# Reading a Minibinder Interface on a YlbF Family Regulator

A phenylalanine stands out on the helical surface of our target, a YlbF family regulator from Vallitalea. Leucine, methionine and tyrosine side chains from our 85-residue starting minibinder gather around it.

Target sequence: MDIEKKTMEIINLIKNTEEFKNAKDIRSRILKDANLTAMIKNFQSRQAELYRRNLPPQQMELEMKKIADNFERMSSNTIIKDYAQAVQQVQGIIYNSNMTILESIDEELNI

Starting binder: GLSLLGGFFLGFMYAVYNTKDKEGLEKRRKEFERMEKAARKRLEKAEAKDEKDEDNDEAIEFYKQLIWFAEFFQGYVDLRLKKFD

Backbone model:
Amino acid sequence: MDIEKKTMEIINLIKNTEEFKNAKDIRSRILKDANLTAMIKNFQSRQAELYRRNLPPQQMELEMKKIADNFERMSSNTIIKDYAQAVQQVQGIIYNSNMTILESIDEELNI
Amino acid sequence: GLSLLGGFFLGFMYAVYNTKDKEGLEKRRKEFERMEKAARKRLEKAEAKDEKDEDNDEAIEFYKQLIWFAEFFQGYVDLRLKKFD
């Protein structure tokens, strides 16, 4: 029995949460709609492209504002907004689990 | 494909977008600042290692992406905070 095997068990538990099932359901609905799929893929591609360009700080700030404005316009679509929220909720589960582990271990190792 | 953190980028966009009060935005900014500082320390340690380690090269790229990620969201929070001044 090792930590790697138990980690896979934790991953499976996360995949069985209501939050994860909700995110997967909304994702499935987006993938059935070519326009919504294109909106998400285009947004994620712009983020990845901005990383690769390694822009000077002033240009980076301008592109960040464009991405933020784009996200805010996309969020007027309820399905897009609900998906982003569902992903954020899954992120919260992962964060809380990691913090619980760290706090429990730190409590026993702290002098 | 997209970056390693591409899926989580959308969730953090929502987290900042949906935080409506100044105190909440300031807390999120500090969270991203901590993320950046931790990633920079790990990058510095990884870059000090022997170049022949392929797993280390992957870690270096991951930490660079994480630093960029944290800096991007600090900027987004700052854009949102301007509405309170």

That phenylalanine is target F71. The binder's first helix covers it, along with target F43, A84 and Q91, while the third helix lies across target Y51, M64 and E61. Each candidate mutates the incumbent, the best binder so far, and is compared with it. All structures and outcomes here are computed, not measured, and real binding may differ.

## 1. K45->E + L79->E

Q: Would swapping the incumbent for K45->E + L79->E improve our hit?

A: No, the prediction is a lateral change, and the starting design stays. Binder position 45, in the second helix, has no steady target contact either way. In the third helix, L79 rests on target M64 and K65. Glutamate leaves M64 and forms a salt bridge with K65, but also nears the negative target E61. The gains and costs may cancel.

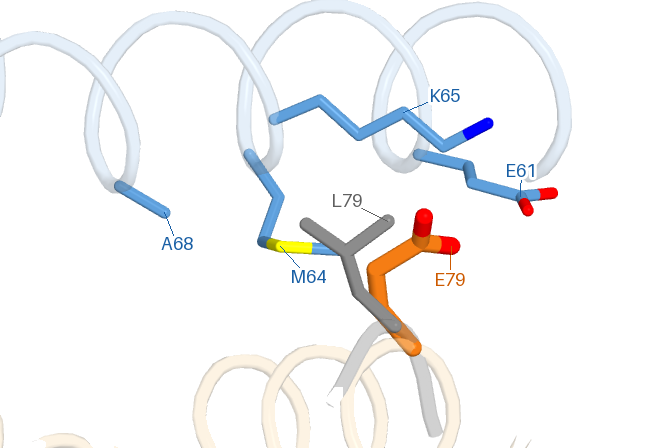
L79->E beside target E61, M64 and K65, with the old side chain gray, the new one orange and target residues blue. Here and below, any dashes link polar atoms that lie close in one sampled model; the discussion ignores those that don't recur across predictions.

## 2. F12->V

Q: Would F12->V tighten or loosen the grip on the target?

A: Neither, by prediction, so we keep F12. Its ring, on the first helix, lies against target Q91, whereas valine hydrogen-bonds to that glutamine through its backbone. An aromatic ring seems dispensable here.

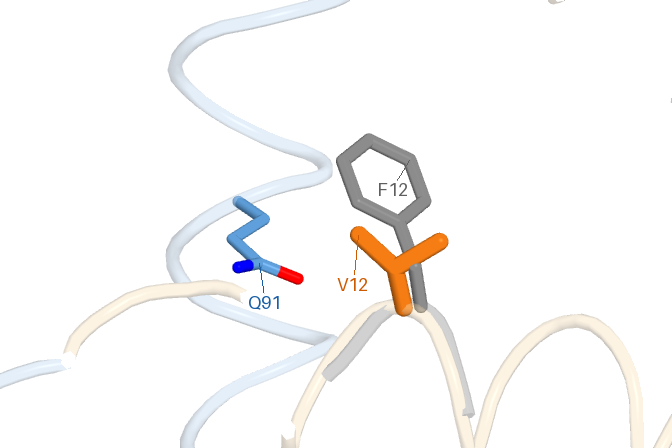
F12->V next to target Q91.

## 3. L10->Y + L79->M

Q: Is L10->Y + L79->M something we would regret ordering?

A: Probably; predicted binding gets worse, and we take neither mutation. Binder L10, in the first helix, nestles among target F43, F71, Y83 and A84. Tyrosine additionally reaches target I40, M74 and I80, hydrogen-bonding to the I80 backbone. Binder M79 keeps target K65 but loses M64. Tyrosine may crowd a hydrophobic pocket despite its extra contacts, though the pair prevents us from assigning blame.

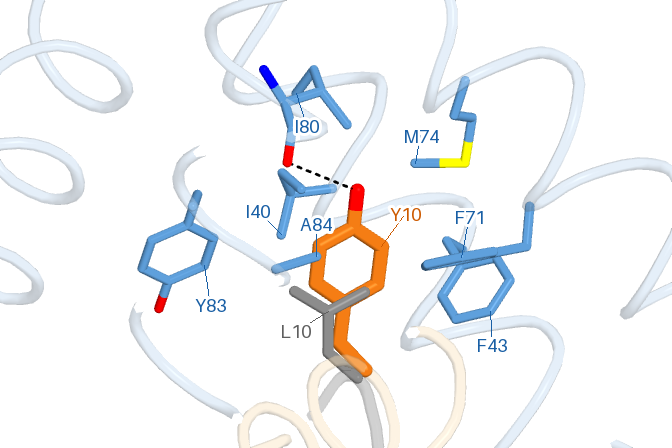
L10->Y among target F43, F71, I80, Y83 and A84.

## 4. F72->L

Q: Does binding survive F72->L intact?

A: Yes, it is modelled as intact, though without a gain the incumbent stays. Binder F72, in the third helix, spans target L50, M64 and I67. The smaller leucine retains only M64, which binder M13 now also touches. This greasy patch apparently tolerates less coverage.

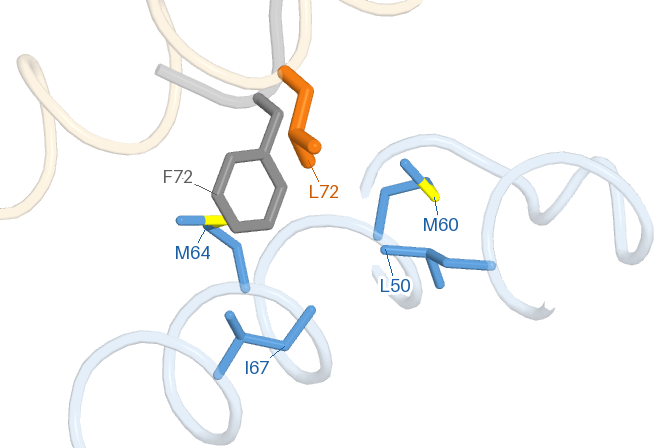
F72->L with target L50, M60, M64 and I67.

## 5. Y76->E

Q: Is Y76->E likely to gain or lose affinity?

A: Likely neither; computed affinity holds, and Y76 remains. This third-helix position trades target A68 for M64. Elsewhere, the binder's L2 backbone and Y14 gain hydrogen bonds to target R27 and Q85 respectively, and binder F72 shifts from target L50 to M60. These adjustments may offset the missing ring.

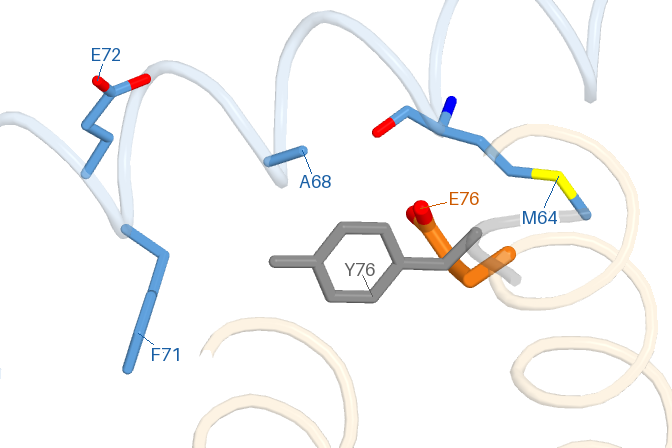
Y76->E near target M64, A68, F71 and E72.

## 6. F8->L

Q: Would we have a better hit with F8->L in place of the incumbent?

A: Yes, a predicted improvement, and it becomes the incumbent. In the first helix, leucine preserves the packing and backbone hydrogen bond with target Q91 while giving up target I94. Binder L2 gains target L31 and binder F72 gains target M60, though binder Y17 loses target E72. Perhaps the smaller side chain lets the binder settle better; the local contacts alone do not explain the gain.

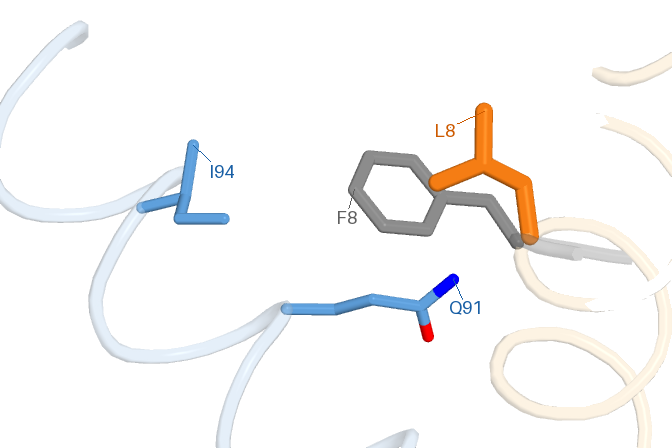
F8->L beside target Q91 and I94.

## 7. G11->M + Y17->I

Q: Would G11->M + Y17->I make the grip tighter or looser?

A: Looser, in the prediction, so both first-helix mutations are dropped. Binder G11 only grazes target A84, V87, Q88 and Q91, while methionine presses on Q91. Isoleucine at 17 keeps target F71 and adds A68 and E72. However, target Q91 loses its hydrogen bond from binder L8 and its packing with F12, and binder L2 leaves target L31. Methionine may wedge the helices apart, but neither mutation is tested alone.

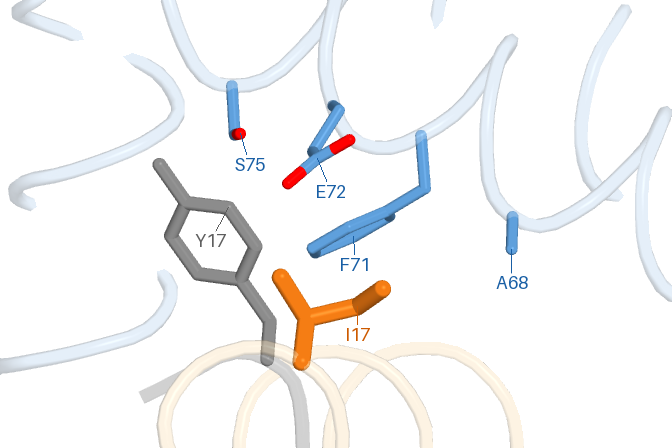
Y17->I with target A68, F71, E72 and S75.

## 8. G7->T

Q: As far as binding goes, would we regret ordering G7->T?

A: No, it improves predicted binding, and T7 joins L8 in the incumbent. Glycine at this first-helix position scarcely reaches target Q44, V87 and Q91, whereas threonine sits against V87. Binder Y17 also regains target E72, while binder L2 loses target Y83. Threonine's small branched side chain plausibly fills a gap beside the valine.

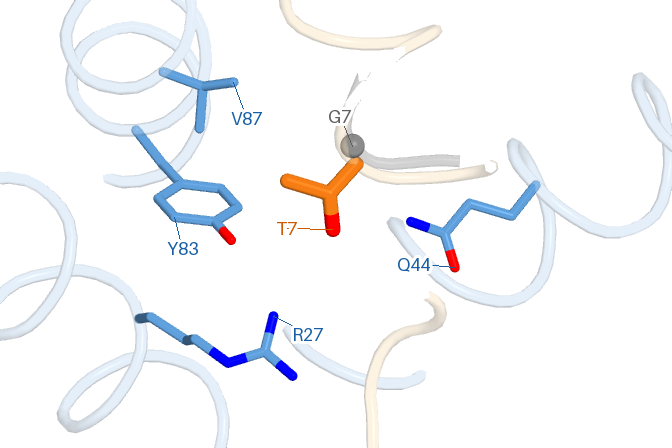
G7->T among target R27, Q44, Y83 and V87.

## 9. F12->D

Q: Does binding come through F12->D unharmed?

A: No, it is expected to weaken, and F12 stays. In the incumbent, F12 both leans on target Q91 and hydrogen-bonds to it through the backbone. Aspartate hardly meets Q91, and contacts with target Q47 and I67 rearrange elsewhere. Since valine is tolerated in the starting design, the likely problem is a charge that is costly to shield from water, more than the loss of the ring.

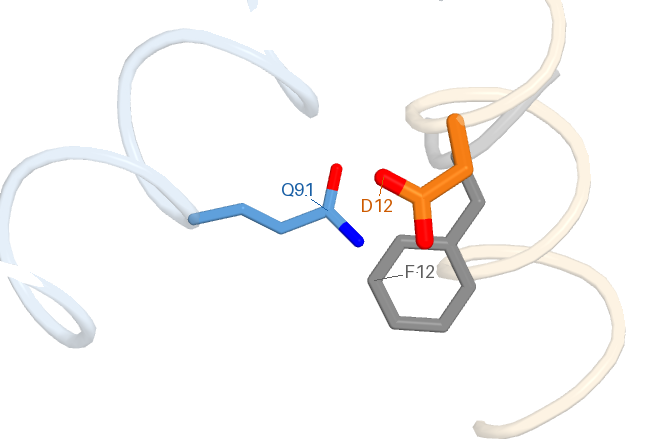
F12->D beside target Q91.

## 10. E31->K

Q: Should we expect E31->K to gain or lose affinity?

A: Neither; modelled affinity holds, as does the incumbent. Glutamate and lysine both lie against target Y95 from the second helix, and binder L79 picks up target M64. The Y95 contact probably uses the hydrocarbon stem common to both side chains.

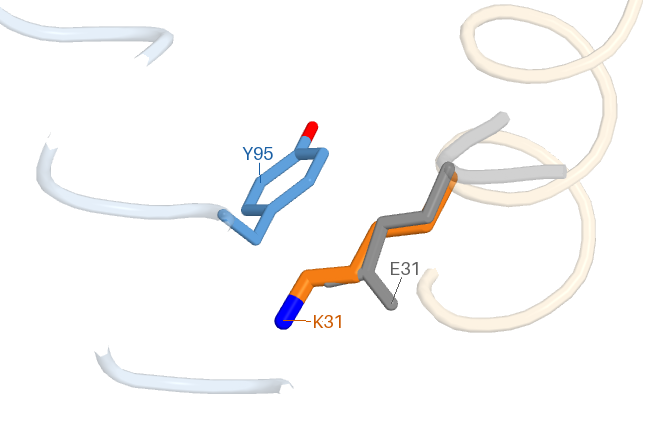
E31->K next to target Y95.

## 11. L2->M + F72->Y

Q: Would trading the incumbent for L2->M + F72->Y improve our hit?

A: No, it is a predicted setback, and we decline the pair. Binder L2, in a loop, touches target R27, L31, I40 and K41. Methionine exchanges K41 for target Y83 and loses the backbone hydrogen bond to R27. Tyrosine at 72 exchanges target M60 for L50 and hydrogen-bonds to the target M64 backbone. A looser loop could explain the result, but either mutation might contribute.

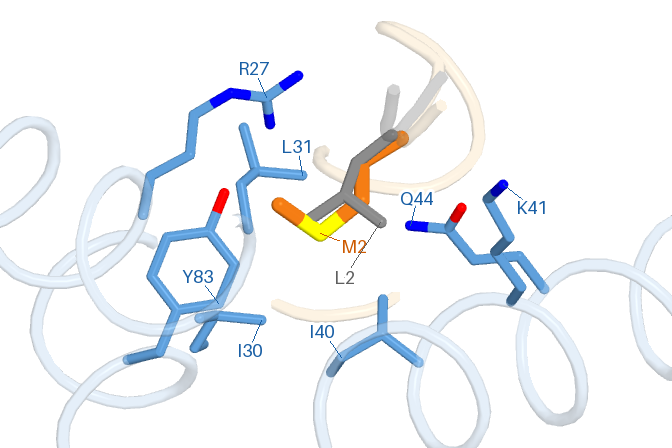
L2->M among target R27, L31, I40, K41 and Y83.

## 12. Q65->H

Q: Does Q65->H tighten the hold on the target or loosen it?

A: Likely neither, as computed, so Q65 remains. Both side chains reach target Y51 from the third helix, and histidine adds a hydrogen bond to target Q47. Such a bond may earn little because it replaces bonds to water.

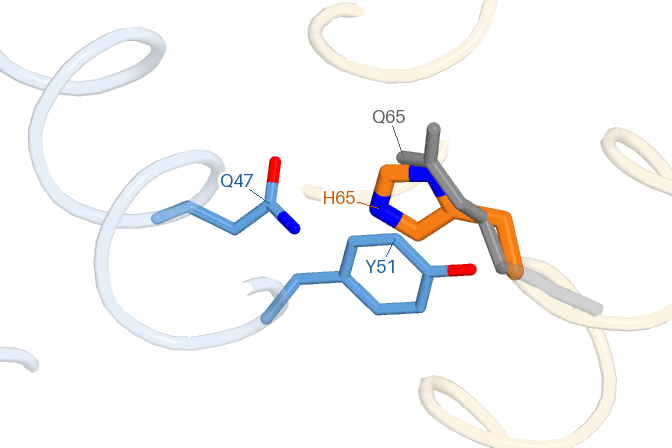
Q65->H with target Q47 and Y51.

## 13. F69->Q + K82->R

Q: Would an order for F69->Q + K82->R be one to regret?

A: No, predicted binding improves, and both third-helix mutations enter the incumbent. Binder F69 rests on target Q47, which glutamine merely brushes. Arginine maintains lysine's salt bridge to target E61. Meanwhile, binder W68 gains target Q47 and binder M13 gains target A68. Removing the ring may make room for W68, or arginine may pair better with the glutamate; the credit belongs to the pair.

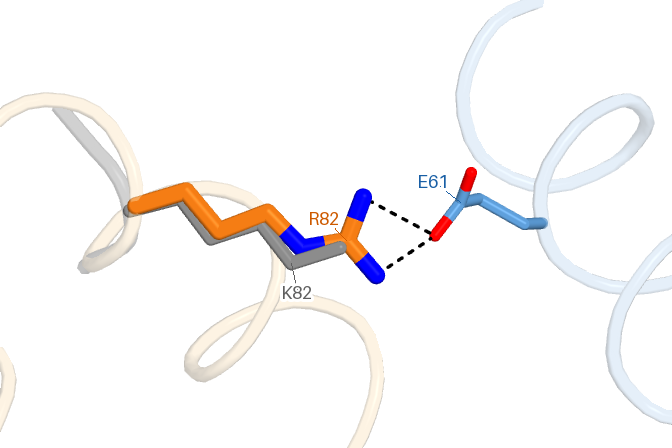
K82->R beside target E61.

## 14. F72->Y

Q: Is binding still intact after F72->Y alone?

A: Yes, it is predicted to be about the same, and we retain F72. Tyrosine keeps target L50, M60 and M64 but loses I67, and binder W68 slips off M60. This tolerance casts suspicion on L2->M in candidate 11, although the incumbent has changed since then.

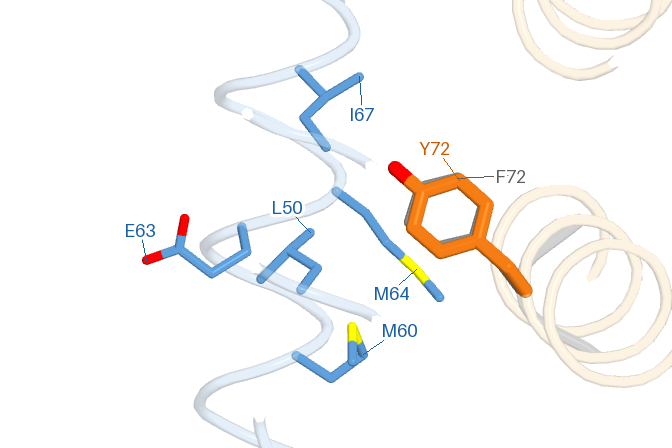
F72->Y among target L50, M60, M64 and I67.

## 15. Y17->S

Q: Is affinity likely to rise or fall with Y17->S?

A: Probably neither; predicted affinity holds, and Y17 stays. Serine still touches target F71 but gives up tyrosine's packing and hydrogen bond with target E72. Binder M13 and W68 also lose target A68 and Q47 respectively. Position 17 seems permissive, which points toward G11->M as the trouble in candidate 7 without proving it.

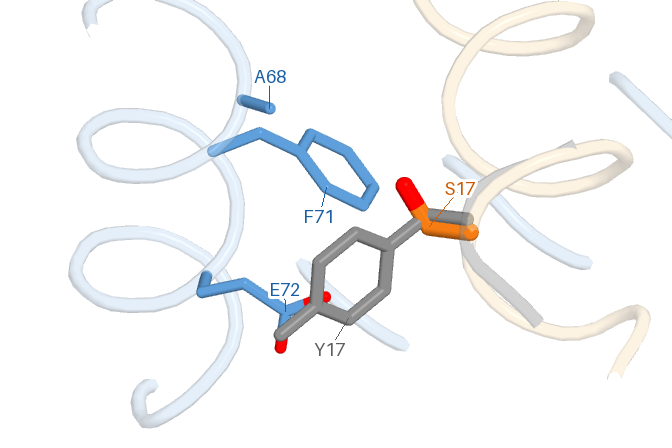
Y17->S near target A68, F71 and E72.

## 16. G75->R

Q: Would replacing the incumbent with G75->R give us a better hit?

A: No, it is computed to be a sideways move, and we pass. Arginine turns glycine's faint approach to target M64 into direct packing, while binder W68 loses target M60. This third-helix site appears to have room for a long side chain without rewarding it.

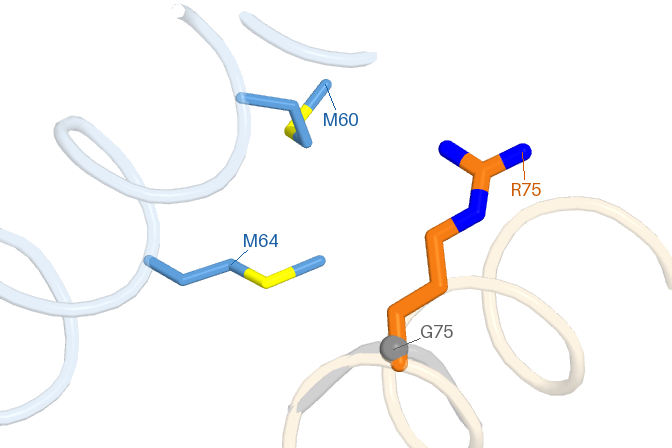
G75->R beside target M60 and M64.

## 17. E31->K

Q: With Q69 and R82 now in the binder, would E31->K tighten or loosen the grip?

A: Neither is predicted, so E31 remains. Lysine again takes over glutamate's contact with target Y95, supporting the inference that the sign of the charge matters little here.

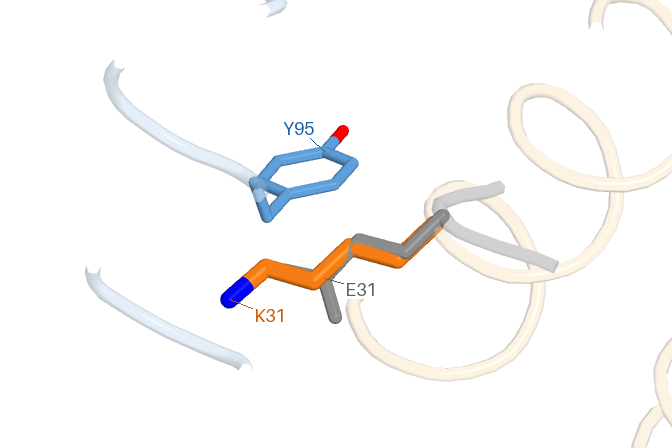
E31->K alongside target Y95.

## 18. R28->H

Q: Is R28->H a mutation we would regret ordering?

A: Not really; modelled binding is about unchanged, and the incumbent stands. Binder R28, in the second helix, only skims target Q88, and histidine makes no lasting contact. There is probably little to lose.

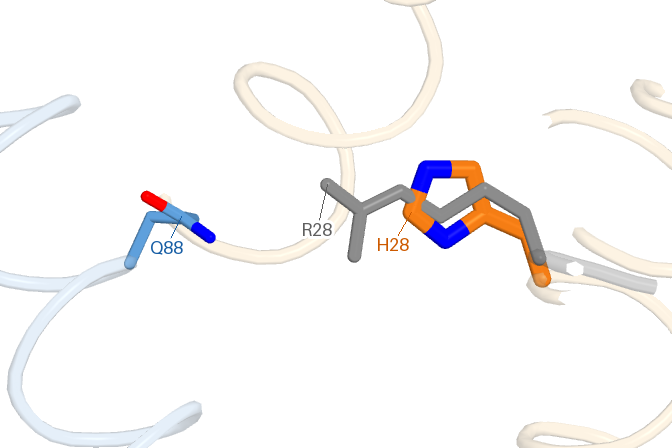
R28->H with target Q88.

## What this target wants

The best design carries G7->T + F8->L + F69->Q + K82->R. It is predicted to be a far better binder than the starting design, and its interface is modelled with confidence.

Final binder: GLSLLGTLFLGFMYAVYNTKDKEGLEKRRKEFERMEKAARKRLEKAEAKDEKDEDNDEAIEFYKQLIWQAEFFQGYVDLRLRKFD

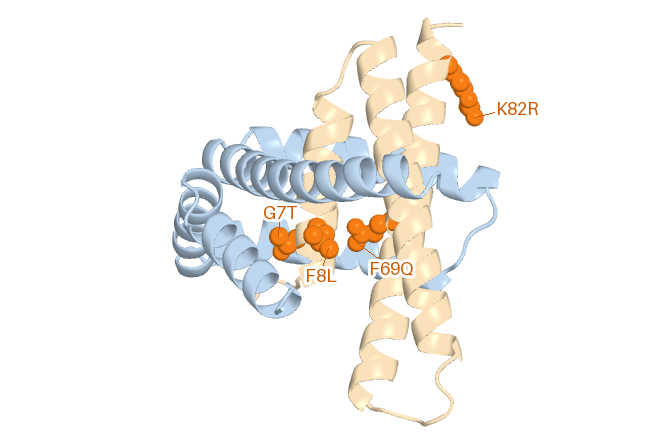
The final complex, with the target pale blue, the binder pale orange and side chains that differ from the start as orange spheres.

The predictions favor a hydrophobic face on the binder's first helix, where F9, L10, M13 and Y14 together cover target F43 and F71. On the third helix, W68 and F72 cover the patch around target L50, M60 and M64. Of these binder positions, only 10 and 72 are varied, so the others' roles are inferred from contacts. Polar links complete the interface: binder E61 bonds to target Y51, and the binder's backbone bonds to target R27, Q44 and Q91.

Near target V87 and Q91, the predictions favor threonine at binder position 7, leucine at 8 and a nonpolar residue at 12. They also favor glutamine at 69 together with arginine at 82, which keeps a positive charge opposite target E61. Position 72 accepts leucine or tyrosine, 17 accepts serine, and 31 accepts either charge.

The clearest thing to avoid is aspartate at binder position 12. More tentatively, since the evidence comes from paired mutations, the predictions favor keeping leucine at 2 and 10 and leaving glycine 11 small.